# A minibinder against the bacterial PTS system nitrogen regulatory IIA component

Target sequence: MIEQMLKPEYIINDVEIPSKTKEDAIKKISEICSEKQPLNEKELSKSFLKREKIDSTGFGNHIAIPHAKIKKLKSPMISIIRFKEEINWNSIDEKPVKVAIALVMPYSDEQNMHLKIISKFARNLVNEDFLNKLIKEKDSKKLYKYIIEKLGE

Starting binder: MKGFSKEFIRNIAVSLAADYMDDNGIELSEAEEKVKELLEDFTEEEREEFRKEVRKIRERRKQ

Predicted starting complex, target first:
């Protein structure tokens, strides 16, 4: 499941958001995802923001997990965005975000796949080694392999 | 499990359970089952706090 959604080229480092706001970060994330597969960038941005407006996806420990459902998506996608400078995400623990784990999903009435993926990440993010690698490992190929090894179980 | 790790897990579990309930119209007990692996190290008191937070967030979402 995860190995079909994440690729090394979906791990993007040193992303600059001059305003340091989550809204601009989400707009940039939507742009990045639309460069990686055909999708409607404006629809994706609106979907991310719709979920974010309900309550913050900044769950703490410098991690946000923005997630969106869009139409006409060929395959579900996970993108890992490492920001050059921290982003104000109104996180539950009031800390800024260093890494966004963005989930782009097709519409599905019965799947709730994004919730299952968030749960898998959550179980691993309490492990200090996993959290540290997610934040600090600059080699995207190494990080990709590590994530697949841990979440592909 | 460390205390700050439990808080992080609770925050995610609360958000996921609320999303499950909103998306599928299921009851809290069923949503709790969906996230049970996140709660495996929680005491019954901590699980009751989880339930309270889910109700609180869902009430907030209705406004």
């Amino acid at each position: 499941m995860i190995e079909q959604m994440l690729k090394p080229e979906y791990i993007i480092n040193d992303v600059e958001i001059p305003s340091k706001t989550k809204e601009d970060a989400i707009k940039k994330i939507s742009e990045i995802c639309s460069e990686k597969q055909p999708l409607n960038e404006k629809e994706l941005s609106k979907s991310f923001l719709k979920r974010e407006k309900i309550d913050s996806t900044g769950f703490g420990n410098h991690i946000a997990i923005p997630h969106a459902k869009i139409k006409k998506l060929k395959s579900p996608m996970i993108s890992i965005i490492r920001f050059k400078e921290e982003i104000n995400w109104n996180s539950i623990d009031e800390k800024p975000v260093k890494v966004a784990i963005a989930l782009v999903m097709p519409y599905s009435d019965e799947q709730n796949m994004h919730l299952k993926i968030i749960s898998k990440f959550a179980r691993n993010l309490v492990n200090e080694d996993f959290l540290n690698k997610l934040i600090k490992e600059k080699d995207s190929k190494k990080l990709y392999k590590y994530i697949i090894e841990k979440l592909g179980e | 499990m460390k205390g700050f790790s439990k808080e992080f897990i609770r925050n995610i579990a609360v958000s996921l359970a609320a999303d499950y309930m909103d998306d599928n119209g299921i009851e809290l007990s069923e949503a709790e089952e969906k996230v049970k692996e996140l709660l495996e190290d929680f005491t019954e008191e901590e699980r009751e706090e989880f339930r309270k937070e889910v109700r609180k967030i869902r009430e907030r979402r209705k406004q």

All structures and binding changes here are computed rather than measured, and reflect how a model rates each variant's predicted interface.

## Helix 2 and the end of helix 1

The first design carries L38Q in binder helix 2, and predicted binding is reduced. Leu38 only grazes the target's Ser119, Ala122 and Arg123. Glutamine hydrogen-bonds to Ser119, but binder Ile9 loses contact with Ala122. The new bond may not repay the loss of a hydrophobic side chain, and the starting design remains the baseline.

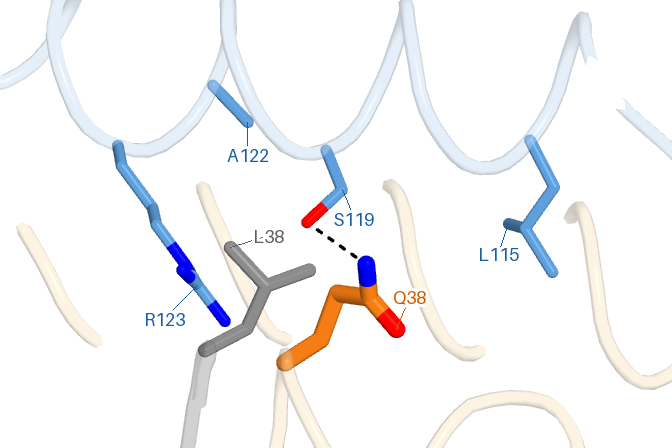
L38Q near target Leu115, Ser119, Ala122 and Arg123, with the old side chain gray, the new one orange and target residues blue. In every panel, a dashed line is a polar contact in that particular model; some don't hold up in repeat predictions, and the text doesn't count them.

With N24H, in helix 1, predicted binding is essentially unchanged. Histidine gives up the hydrogen bond from Asn24 to target Asn112, while binder Tyr20 forms one to the same residue, perhaps compensating. Asn24 stays.

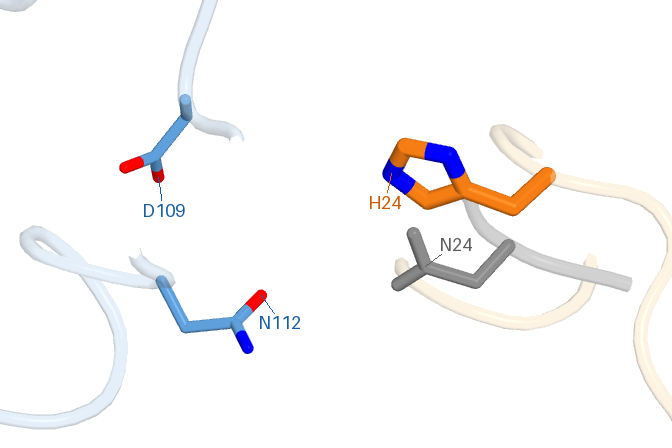
N24H beside target Asp109 and Asn112.

K36R, in helix 2, is predicted to be tolerated. Neither lysine nor arginine makes a lasting target contact, and the positive charge is conserved. A salt bridge appearing between binder Arg60 and target Asp55 brings no clear benefit, so the baseline stands.

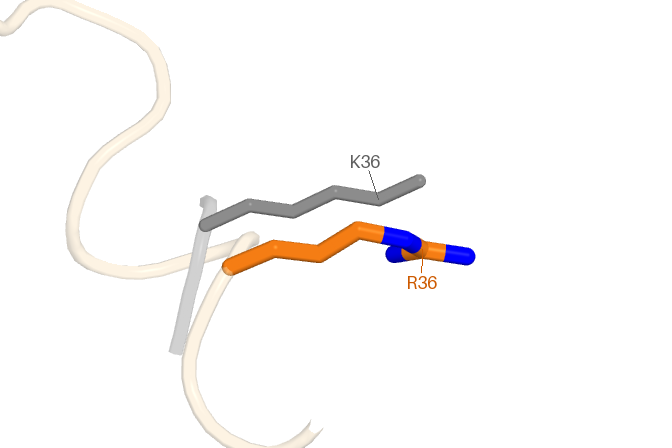
K36R, with no target residue close enough to show.

## The N-terminal loop and the start of helix 1

F8N, early in helix 1, greatly improves predicted binding. Phe8 covers the target's Phe59, Gly60, Asn61, Leu125 and Val126, whereas the smaller asparagine hydrogen-bonds to the Phe59 backbone. Binder Met1 now reaches target His62 and Lys98, and its backbone bonds to Asn132.

In this structure, binder Phe4 lies against target Asn61, Ile63, Ala122, Leu125 and Val126, and forms a backbone-to-backbone hydrogen bond with Leu125. Removing one ring plausibly makes room for another, letting the whole N-terminal loop settle. This design becomes the baseline.

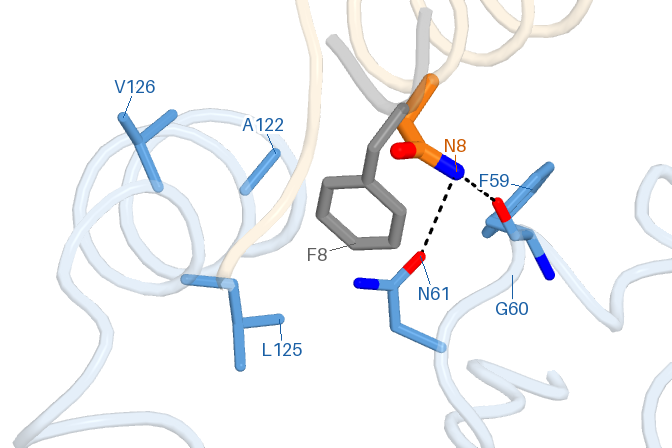
F8N among target Phe59, Gly60, Asn61, Ala122, Leu125 and Val126.

The loop mutation F4M is predicted to be damaging. Methionine keeps the backbone bond to target Leu125 and much of the same patch, but misses Ala122 and Val126. Binder Asn8 also loses its bond to Phe59. A flexible chain seems to fill this site less well than a flat ring, so Phe4 is retained.

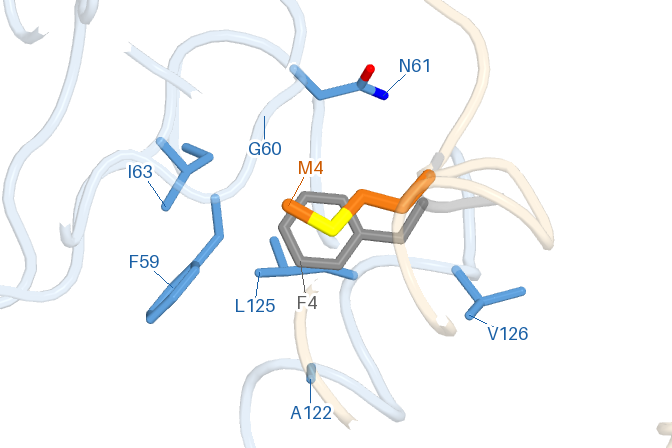
F4M with target Phe59, Gly60, Asn61, Ile63, Ala122, Leu125 and Val126.

Predicted binding falls with I9W, in helix 1. Tryptophan preserves the isoleucine's contacts with target Ala122 and Val126, adds Arg123, and hydrogen-bonds to the Ala122 backbone. However, binder Phe4 loses Val126, suggesting that the bulky indole crowds its neighbour. The mutation is dropped.

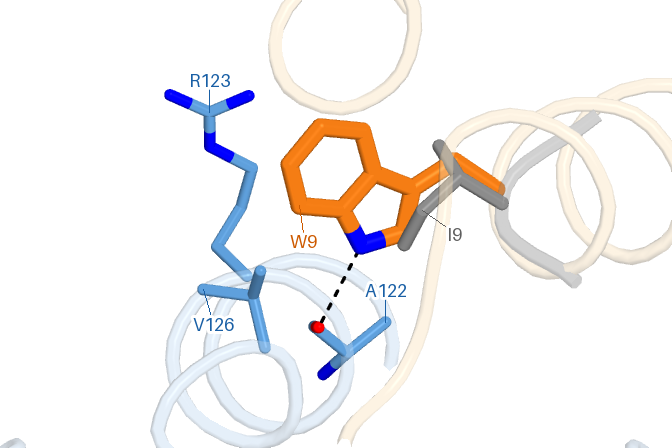
I9W against target Ala122, Arg123 and Val126.

F4S reduces predicted binding sharply. Serine keeps none of the phenylalanine's contacts, not even the backbone bond to target Leu125, and binder Met1 lets go of His62, Lys98 and Asn132. The ring appears to anchor the loop around it, and it stays in the baseline.

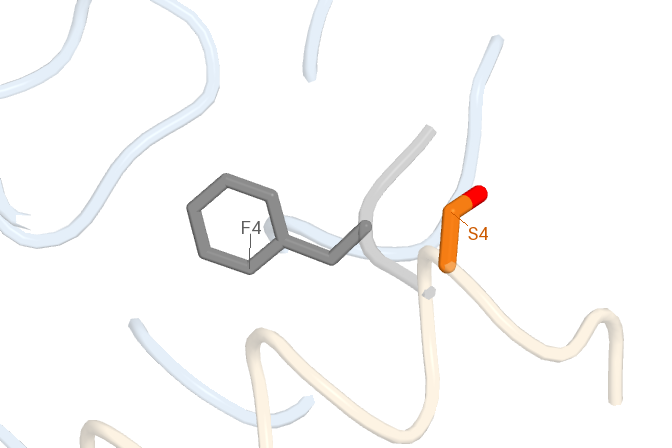
F4S, with the old binder overlaid on the new pose and no target residue near enough to draw.

## The middle of helix 1 and other sites along the binding face

Predicted binding is improved by S15Q. Ser15 hydrogen-bonds to target Arg51 and touches Phe59. Glutamine keeps the Arg51 bond and trades the Phe59 contact for one with Asp55 and a hydrogen bond to the Ser56 backbone. Its extra length probably suits this polar stretch, and Gln15 joins Asn8 in the baseline.

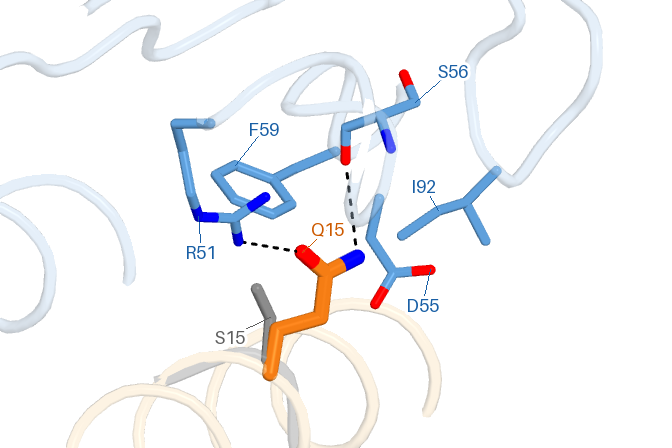
S15Q with target Arg51, Asp55, Ser56, Phe59 and Ile92.

The neighbouring mutation L16I leaves predicted binding about level. Isoleucine meets target Leu115 and Ile118 as leucine does, and adds Ser119. Other small contacts appear, while binder Asn8 loses a hydrogen bond to target Asn61. Either aliphatic shape seems to fit, and Leu16 is kept.

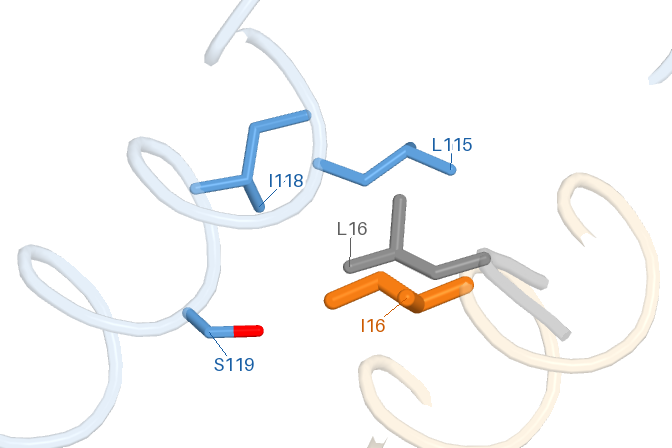
L16I facing target Leu115, Ile118 and Ser119.

Back in the N-terminal loop, F4D is predicted to be severely damaging. Like serine, aspartate makes no steady target contact, and binder Met1 again loses its partners. Since neutral and charged replacements behave alike, the likely cause is the missing hydrophobic bulk. The baseline keeps Phe4.

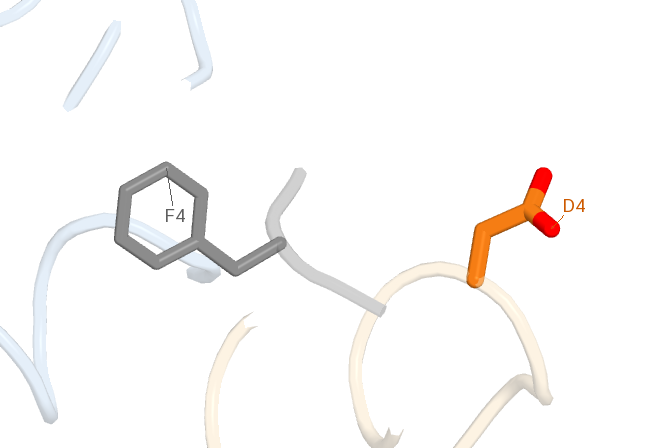
F4D, with the old binder superimposed on the new pose and no target residue within drawing range.

For L38S, in helix 2, predicted binding is reduced. Serine replaces the leucine's packing against target Ser119 with a hydrogen bond. Glutamine made that bond too, so polar side chains of different lengths share the outcome. Leucine may help hold the binder's helices in place, though the contacts do not show this. It is retained.

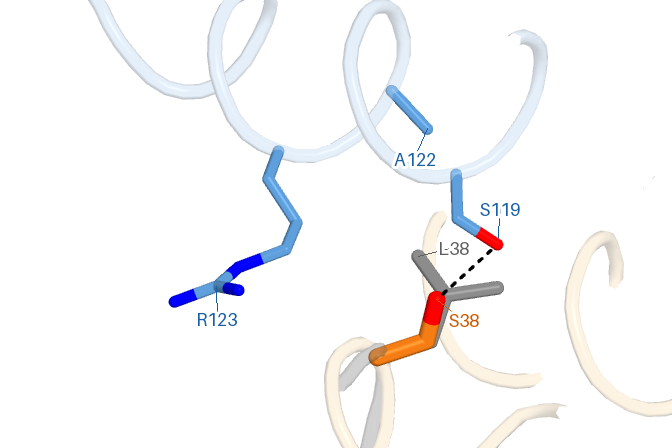
L38S near target Ser119, Ala122 and Arg123.

Y20E, in helix 1, is predicted to be advantageous. Tyrosine rests against target Asn112 and Leu115, and glutamate keeps only Leu115. Elsewhere, binder Lys34 reaches Leu115 and binder Asp41 forms a salt bridge with target Arg123. Losing the ring may let helix 2 sit closer. Glu20 enters the baseline.

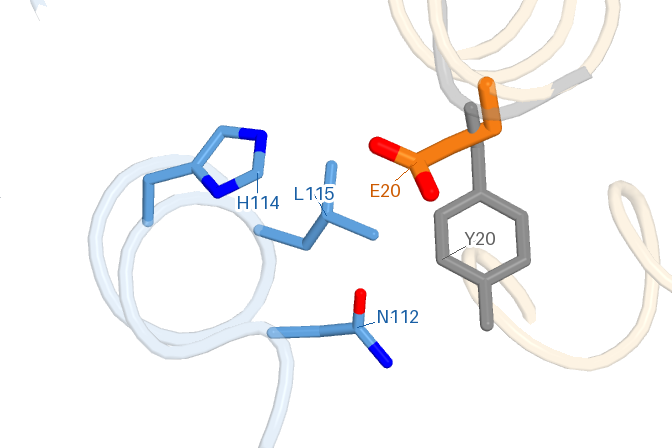
Y20E beside target Asn112, His114 and Leu115.

Reversing that charge with E20K leaves predicted binding unchanged. Lysine still touches target Leu115 and hydrogen-bonds to Asn112, but it approaches the like-charged Lys69, and the bridge from binder Asp41 disappears. The previous gain therefore probably owes more to replacing tyrosine with a slim, flexible chain than to negative charge. Glu20 stays.

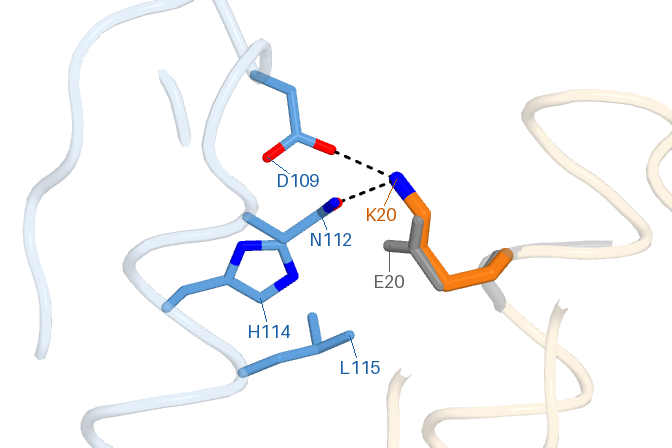
E20K with target Asp109, Asn112, His114 and Leu115.

## Helix 3 and the N-terminal loop

I57A, in helix 3, is predicted to be tolerated. Isoleucine merely brushes target Asp55, and alanine has no lasting contact. The bridge from binder Asp41 to target Arg123 again vanishes without evident cost, suggesting that it contributes little. The baseline is unaltered.

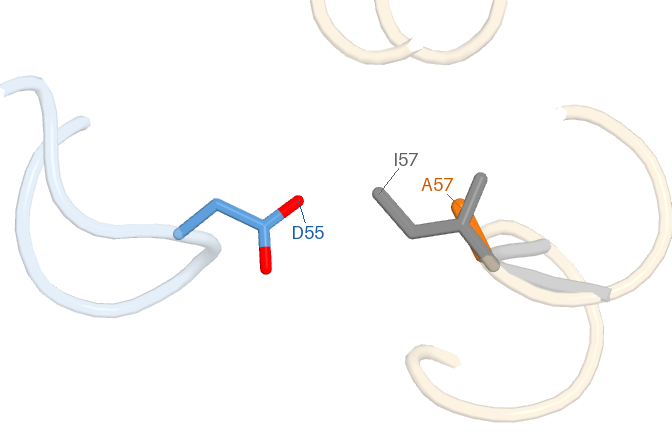
I57A near target Asp55.

Predicted binding holds steady with K2D. Both residues hydrogen-bond to target Asn61 through their backbone, which may explain why the side chain matters so little, even with aspartate near the like-charged Glu128. Lys2 remains.

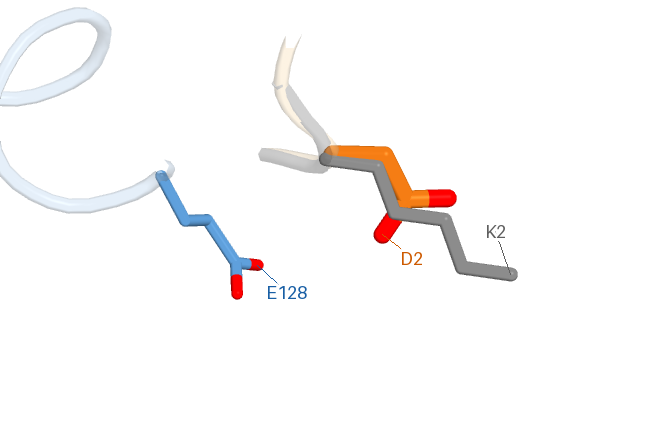
K2D beside target Glu128.

One position along, G3K reduces predicted binding. Lysine keeps the backbone bond to target Asn61 and adds contacts with Val126 and Glu128, but binder Met1 loses its backbone bond to Asn132. Glycine can adopt backbone angles that other residues resist, and the loop may need that freedom. Gly3 is kept.

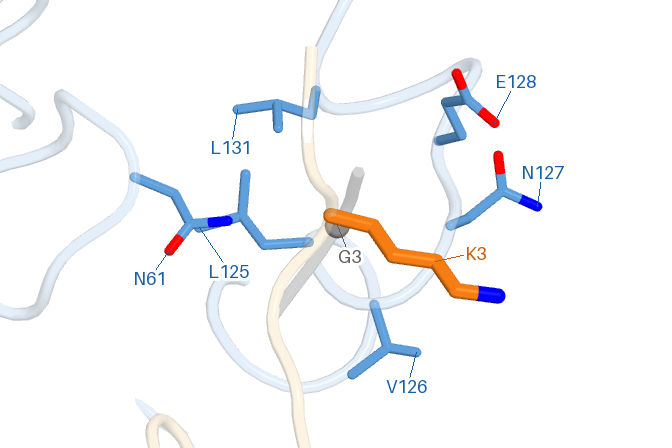
G3K among target Asn61, Leu125, Val126, Asn127, Glu128 and Leu131.

R60K, in helix 3, makes no appreciable difference to predicted binding. Lysine loses the arginine's salt bridge to target Asp55 and finds no other partner. That pairing appears dispensable, and the mutation is not carried forward.

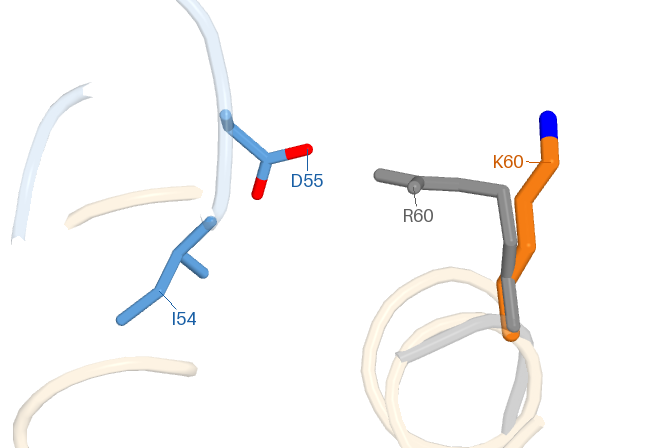
R60K near target Ile54 and Asp55.

## What the target wants from a binder

The best design combines F8N, S15Q and Y20E. Its modelled interface is confident, and its predicted binding is greatly improved over the start.

Final binder: MKGFSKENIRNIAVQLAADEMDDNGIELSEAEEKVKELLEDFTEEEREEFRKEVRKIRERRKQ

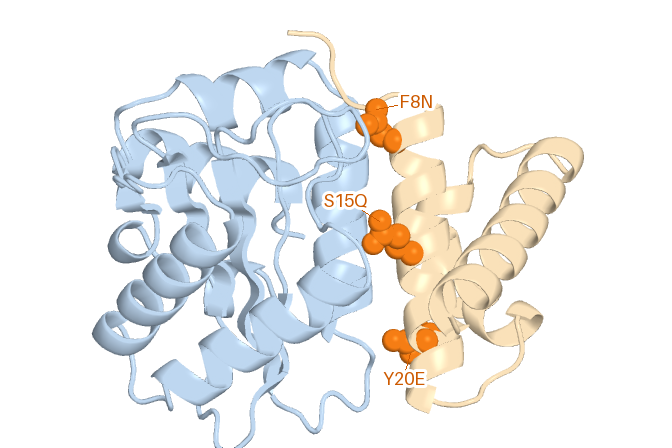
The final complex, with the target pale blue, the binder pale orange and side chains that differ from the start shown as orange spheres.

Above all, the predictions favor an aromatic anchor at binder position 4, set against the target's Asn61, Ala122, Leu125 and Val126. Methionine is a poorer substitute, and small polar residues are far poorer. Around the anchor they favor glycine at 3, asparagine at 8 to bond with the target's Phe59 backbone and Asn61, and a compact hydrophobic residue at 9. Added bulk at these neighbours is best avoided, even when it brings extra contacts.

Further along helix 1, the predictions favor glutamine at 15 for target Arg51 and the Ser56 backbone, leucine or isoleucine at 16 for Leu115 and Ile118, and a flexible side chain of either charge at 20 in place of tyrosine. In helix 2 they favor leucine at 38 over polar residues that hydrogen-bond to target Ser119.

Binder positions 2, 24, 36, 57 and 60 accept the substitutions tried, and outlying salt bridges come and go with little predicted effect. The modelled interface depends more on a well-seated N-terminal loop and a closely fitted helix 1.